The target is a DUF1811 family protein from Alicyclobacillaceae.

Target sequence: MALYSEMTLDELKEEMKSLQELGRKALEDKRWNEYEIHMTKWYLAKSYEILPSHSIEVGRRYAIAEEEQEYFTVTGLEGIMAWGFRESTGETDSLPIARLEEAPN

Starting nanobody, numbered sequentially along the chain: QVQLQESGGGLVQAGGSLRLSCAASGRTFNIVVMGWFRQAPGKEREFVATITTSNGNTYYTDSVKGRFTISRDNAKNTVYLQMNSLKPDDTAVYYCAAYVSVRPGGGGTRGEPYWGQGTQVTVSS

Co-folded model of the target and the binder:
């Protein structure tokens, strides 16, 4: 299997479609570890898909997909990864850019 | 490589005001965000407010919105926290934090932010 960084847009879309189906089945069967693996891969693939056109800004606060009541302020970008800190604790972390969503203001 | 010095803490009556200062020194050129966290005895450290150095955007935890104001002076090395309408629940050690950028090509830091030593704020009822 090719690295996500080397895939075309069409290849990434097919991979994401496959991962969503695998994740859906894992969730239905309550295979939580498999679900997590598939969705982690999905966010990585999605991050490569959006990388050329993303609008993530250093210094800006974002919501995090799949996490309620948490914000992430970006302090740097490196490839598909955003570095920053979780607002609730101040702890630094890195997240794929596809995990970052516009925050309500 | 960054040193942070807080000042301005103290004892104040409920409803009163305090102004905290945090002066940054050392290699300050790559600081992206400065801010304040606080820790009450027996509790985890919690977010209070941040300011982004490039554009001045500010973010606050809900419990302090409308009462606290974070600002940065023109010299860019000092941030302030103006705390009005103080409540006993605001009693905590207040820590200044500075977050630095990750440089393109992997030259930045991925570790903990820089922290000050903390300044005690005590609000009596």
């Amino acid at each position: 299997m090719a690295l996500y960084s080397e895939m075309t847009l069409d290849e990434l879309k097919e991979e994401m479609k496959s991962l969503q189906e695998l994740g859906r089945k894992a969730l239905e069967d309550k295979r939580w570890n498999e679900y997590e693996i598939h969705m982690t891969k999905w966010y990585l693939a999605k991050s490569y898909e959006i990388l050329p056109s993303h609008s993530i800004e250093v210094g800006r606060r974002y919501a995090i997909a799949e996490e309620e009541q948490e914000y992430f302020t970006v302090t740097g970008l490196e490839g598909i990864m955003a570095w920053g800190f979780r607002e609730s604790t101040g702890e630094t972390d890195s997240l794929p850019i596809a995990r970052l969503e516009e925050a309500p203001n | 490589q960054v040193q942070l010095q807080e000042s301005g803490g103290g004892l104040v009556q409920a409803g009163g005001s305090l102004r905290l200062s945090c002066a940054a020194s050392g290699r300050t050129f790559n600081i992206v965000v400065m801010g304040w966290f606080r820790q009450a005895p027996g509790k985890e450290r919690e977010f209070v407010a941040t300011i982004t150095t490039s554009n001045g955007n500010t973010y606050y935890t809900d419990s302090v919105k409308g009462r606290f104001t974070i600002s940065r002076d023109n010299a860019k090395n000092t941030v302030y926290l103006q705390m009005n309408s103080l409540k006993p629940d605001d009693t905590a050690v207040y820590y200044c934090a500075a977050y630095v950028s990750v440089r393109p090509g992997g030259g930045g830091t991925r570790g903990e932010p820089y922290w000050g030593q903390g300044t005690q704020v005590t609000v009596s009822s």

All structures and effects on binding described here are computed, and remain estimates until confirmed by experiment.

## Candidate 1: Y59P

The CDR2 swap Y59P is disfavored by the calculation relative to the starting design, which remains the current lead. The tyrosine rests against target R61, whereas the proline variant cannot be placed reliably on the target. Proline removes the aromatic ring and restricts the backbone, and either change could account for the loss.

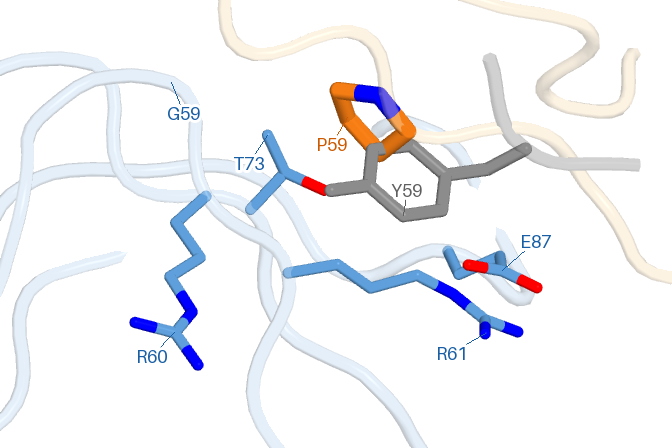
The Y59P swap near target G59, R61, T73 and E87, with the old side chain in gray, the new one in orange and target residues in blue. Here and below, any dashes link polar atoms that lie close in one sampled model; the text counts only contacts that most of the models share.

## Candidate 2: F29S

In CDR1, F29S is expected to enhance affinity greatly, and this candidate becomes the current lead. Neither phenylalanine nor serine makes a lasting contact with the target, so the contacts do not explain the gain. An indirect effect on the shape of the loop is one possibility.

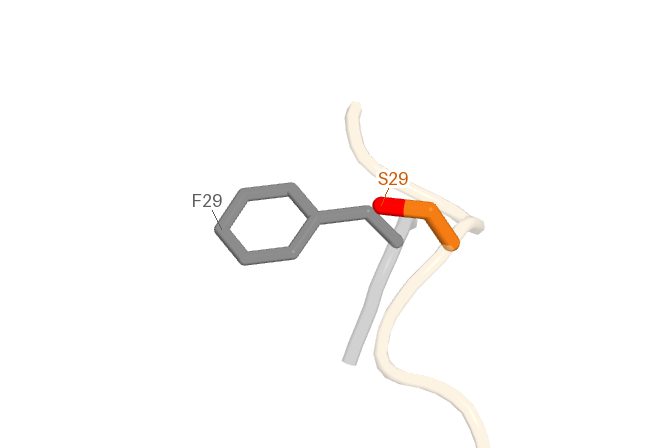
The F29S swap, with no target residue close enough to be drawn.

## Candidate 3: S101K

The calculation strongly disfavors S101K, in CDR3, and the swap is dropped. Serine only grazes target T75, but with lysine the complex has no well-defined arrangement. A long, charged side chain may be hard to accommodate so near the target's strands.

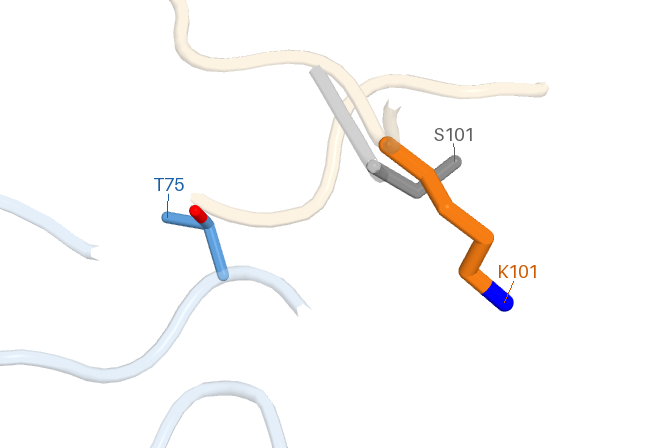
S101K laid onto the earlier design's pose, beside target T75.

## Candidate 4: G111H

Further along CDR3, G111H leaves predicted affinity essentially unchanged, so the current lead keeps its glycine. That glycine only brushes target T92, while histidine lies against target W83 and hydrogen-bonds through its backbone to target T92. The added contacts bring no net benefit, perhaps because giving up glycine's backbone freedom offsets them.

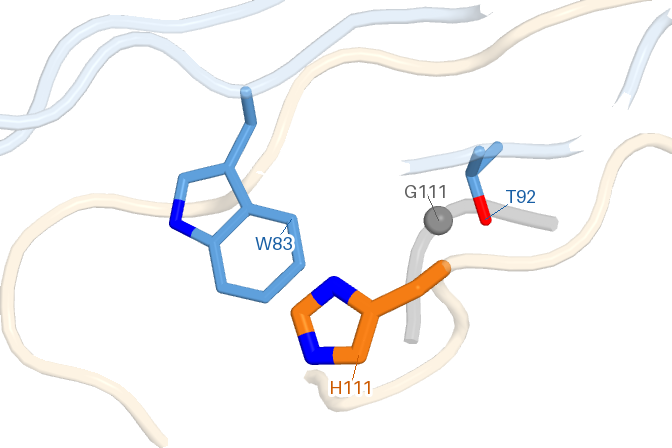
G111H with target W83 and T92.

## Candidate 5: Y99Q

Y99Q, near the start of CDR3, is expected to reduce affinity sharply and is not kept. The tyrosine sits against target T75, F85 and T92 and hydrogen-bonds to the backbone of target G90. With glutamine, no dependable binding geometry emerges. Its amide can form hydrogen bonds, but probably cannot replace the broad face of the ring.

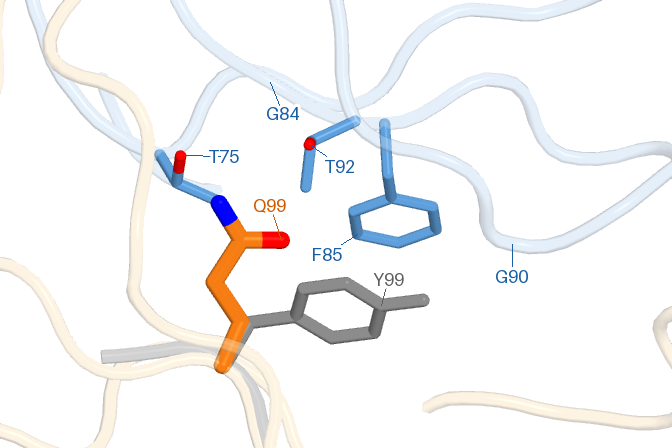
Y99Q laid onto the earlier design's pose, among target T75, F85, G90 and T92.

## Candidate 6: Y99L

At the same position, Y99L is heavily disfavored by the calculation, and tyrosine stays. The fit against target T75, F85 and T92 and the bond to target G90 give way to an uncertain placement of the nanobody. Leucine is nonpolar but branched and smaller, which suggests that hydrophobicity alone does not satisfy this site.

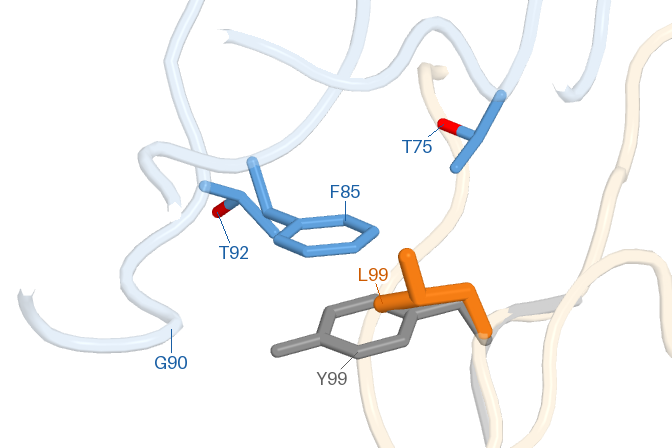
Y99L superimposed on the earlier design's pose, with target T75, F85, G90 and T92.

## Candidate 7: Y99H

With Y99H, a large reduction in affinity is expected, leaving the current lead as it is. Histidine retains a flat ring, yet the variant finds no reliable counterpart to tyrosine's position against target F85. Taken together, these substitutions suggest that the site prefers a ring larger and less polar than imidazole.

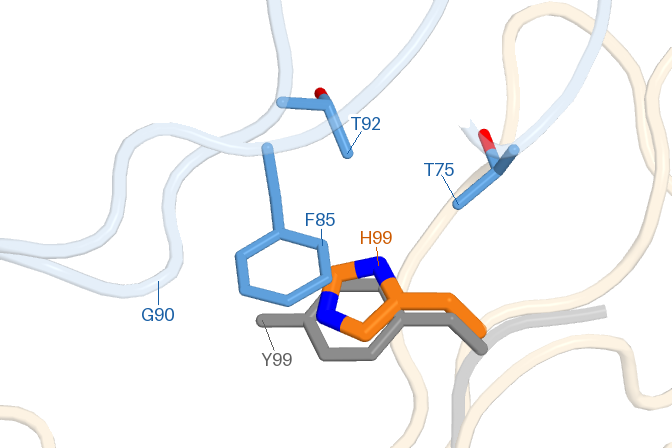
Y99H among target T75, F85, G90 and T92.

## Candidate 8: G105P

The CDR3 swap G105P is favored by the calculation and joins F29S in the current lead. Glycine has only marginal contact with target E78, and proline has no persistent target contact, but the surrounding interface changes. Binder R103 gains a salt bridge to target E78, binder S101 a backbone hydrogen bond to target W83, and binder T50 contact with target F85, while binder V102 leaves target W83. Proline plausibly stiffens the loop in a shape that presents its neighbors more effectively.

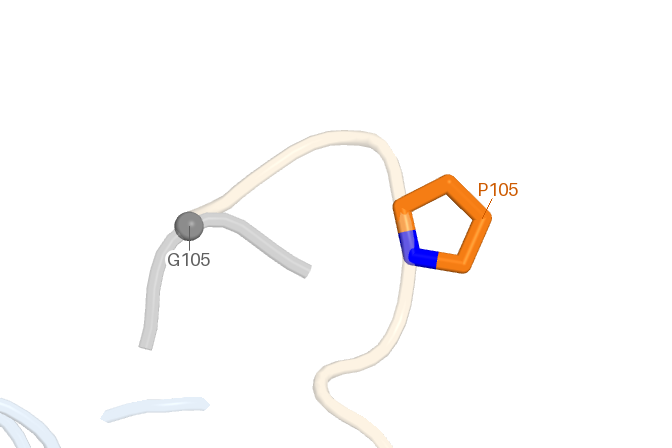
G105P, with the old binder laid onto the new pose and no target residue near enough to draw.

## Candidate 9: G111V and P113A

Made together in CDR3, G111V and P113A are expected to reduce affinity, and neither is retained. Valine trades glycine's backbone hydrogen bonds with target T92 for packing against target T75, W83, G84 and T92. Proline skims target G90 and T92, and alanine only the latter. The nanobody shifts, bringing its T109 and R110 to target W83 but breaking the salt bridge between its R103 and target E78. The new contacts apparently fail to repay those lost, although neither swap can be blamed alone.

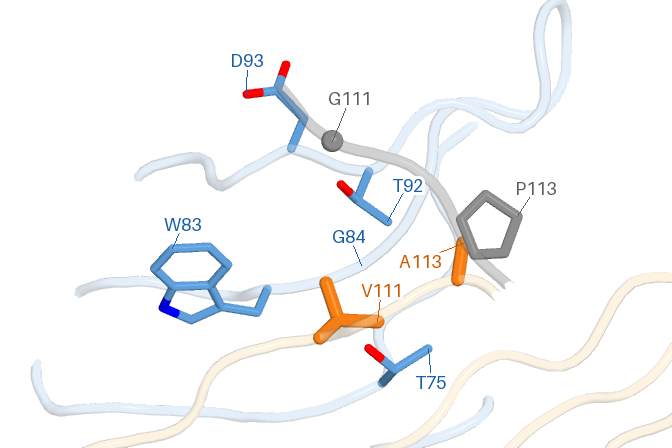
G111V and P113A near target T75, W83, G84 and T92, with the old binder laid onto the new pose.

## Candidate 10: G111L

On its own, G111L is strongly disfavored by the calculation and is discarded. Glycine pairs with the backbone of target T92, whereas the leucine variant has no settled position on the target. Bulk alone is an incomplete explanation, since histidine is tolerated in candidate 4. The loop may be less accommodating once it carries P105, or a branched side chain may fit less well than a flat one.

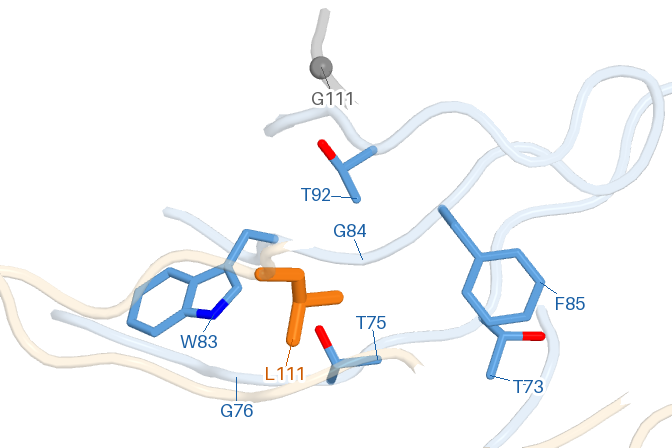
G111L laid onto the earlier design's pose, near target T75, W83, F85 and T92.

## Candidate 11: R103L

The calculation disfavors the CDR3 swap R103L, so arginine remains. It forms a salt bridge with target E78 and lies along target W83, while leucine holds neither. Binder S101 and P104 also lose their contacts with target W83. Arginine's reach and charge appear to secure this stretch of the loop.

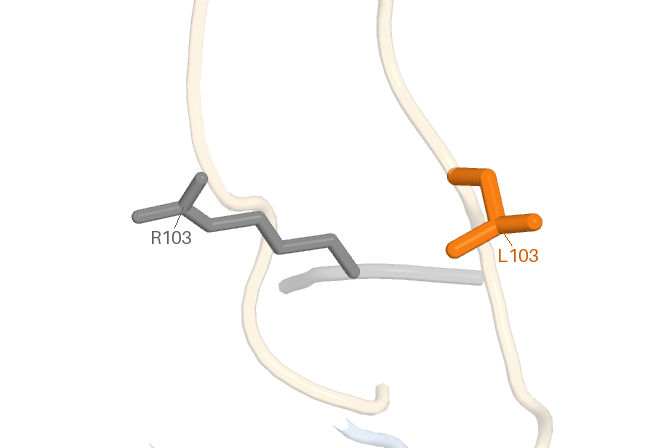
R103L, with the old binder laid onto the new pose and no target residue within drawing distance.

## Candidate 12: V33T

V33T, in CDR1, is expected to reduce affinity substantially and is not adopted. Both side chains meet target F85, though binder S101 loses its hydrogen bond to target W83 and binder R110 its packing against target R86. Threonine has nearly the shape of valine, with a hydroxyl in place of a methyl group. The penalty may therefore come from burying a polar group against an aromatic ring.

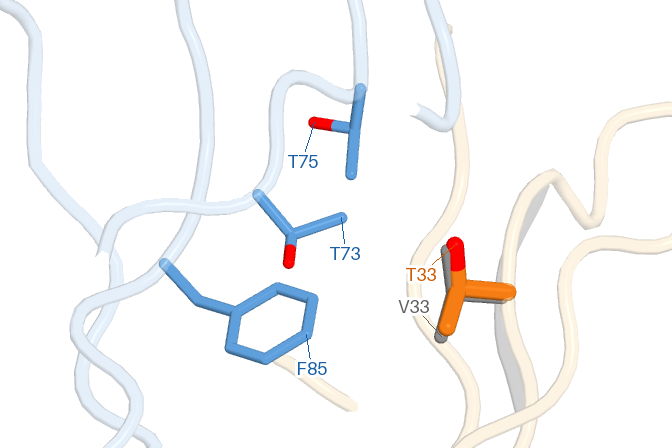
V33T beside target T73, T75 and F85.

## Candidate 13: R110S

Shortening a CDR3 side chain through R110S is disfavored by the calculation, and the current lead stands. Arginine forms salt bridges with target E91 and D93 while also lying against the like-charged target R86. Serine merely grazes target T92. Losing the salt bridges seems to outweigh both the relief of repulsion and the new packing elsewhere, such as binder V32 against target V58.

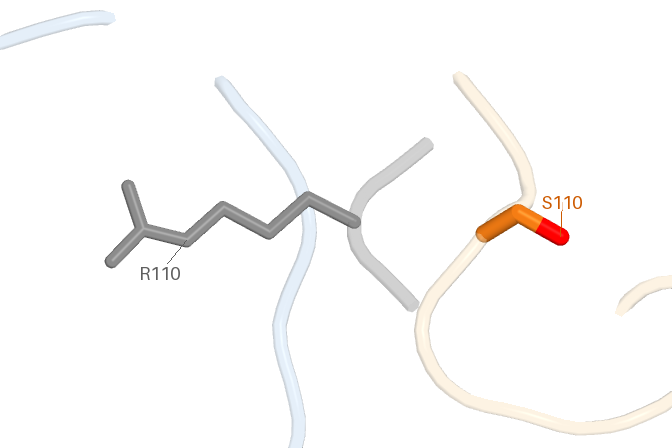
R110S, with the old binder superimposed on the new pose and no target residue close enough to show.

## Candidate 14: Y99W and G111A

Pairing Y99W with G111A in CDR3 lowers the expected affinity, and both swaps are set aside. Tryptophan preserves the packing against target F85 and G90 and the hydrogen bond to the latter, but loses contact with target T92. Alanine keeps a hydrogen bond to that threonine but lacks glycine's backbone-to-backbone pairing. Binder R45 and S101 also lose hydrogen bonds. A looser hold around target T92 could contribute, but the effects of the swaps cannot be separated.

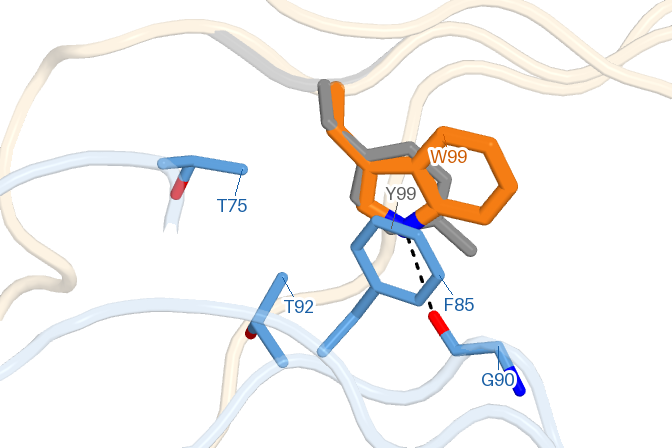
Y99W with target T75, F85, G90 and T92.

## Candidate 15: R110Y and G111Y

The adjacent CDR3 swaps R110Y and G111Y are disfavored by a wide margin in the calculation and are not carried forward. The salt bridges to target E91 and D93 and the pairing with target T92 disappear as the nanobody moves. Binder Y110 instead meets target L27 and W32, and binder Y111 lightly touches the latter. Binder V33 also leaves target F85, suggesting that the pair disrupts the interface well beyond its own loop.

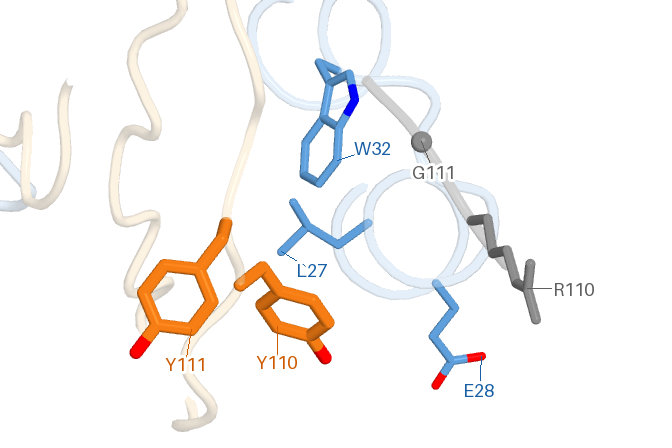
R110Y and G111Y near target L27, E28 and W32, with the old binder laid onto the new pose.

## Candidate 16: Y59Q and Y99F

Combining Y59Q in CDR2 with Y99F in CDR3 is expected to enhance affinity, and both enter the current lead. Glutamine stays against target R61 and adds a hydrogen bond to it, a natural pairing of amide and guanidinium. Phenylalanine keeps the packing against target F85 and G90, though it loses the hydrogen bond to the latter and contact with target T92. In the binder's framework, F37 gains contact with target T89 and F47 pairs with the backbone of target S88. Binder E112 moves away from the like-charged target E91, while binder R45 and T52 lose hydrogen bonds. The tyrosine hydroxyl at position 99 appears dispensable in this setting, but neither swap can take sole credit.

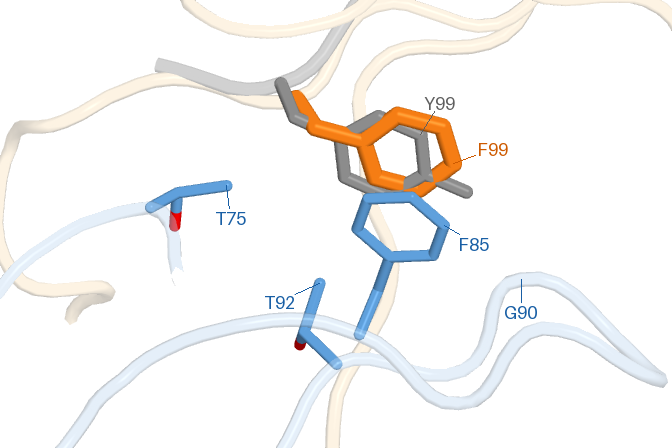
Y99F among target T75, F85, G90 and T92.

## The resulting design

The best design overall carries F29S, Y59Q, Y99F and G105P. The calculation favors it strongly over the starting nanobody and predicts its interface with confidence.

Final sequence: QVQLQESGGGLVQAGGSLRLSCAASGRTSNIVVMGWFRQAPGKEREFVATITTSNGNTQYTDSVKGRFTISRDNAKNTVYLQMNSLKPDDTAVYYCAAFVSVRPPGGGTRGEPYWGQGTQVTVSS

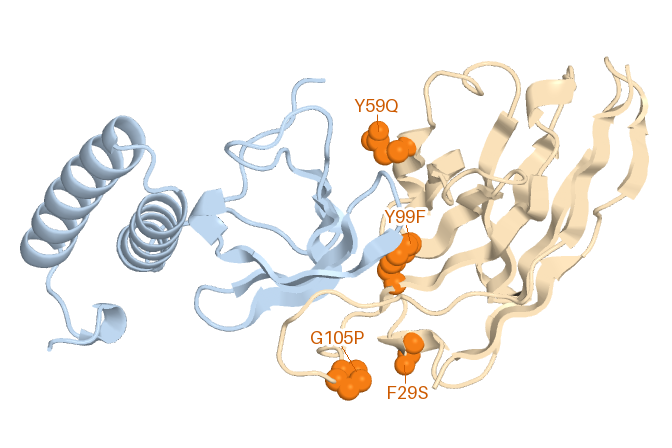
The whole final complex, with the target in pale blue, the binder in pale orange and side chains that differ from the start as orange spheres.

The predictions favor a binder that covers target F85 with nonpolar side chains, namely valine at binder position 33 and a phenylalanine or tyrosine ring at 99. Around this center, they favor arginines at binder positions 103 and 110, the first reaching target E78 and W83 and the second target E91 and D93. Glycine at binder position 111 suits backbone pairing with target T92, while binder F37 and F47 cover the target's turn from E87 to G90. Glutamine at binder position 59, tested only alongside F99, offers a hydrogen bond to target R61. Binder S29 and P105 are favored without lasting target contacts, possibly through loop shape.

The same predictions argue against threonine at binder position 33, proline at 59, glutamine, leucine or histidine at 99, lysine at 101, and removal of either arginine. Enlarging binder residue 111 is neutral at best among the candidates tried, even where it adds contact with the target.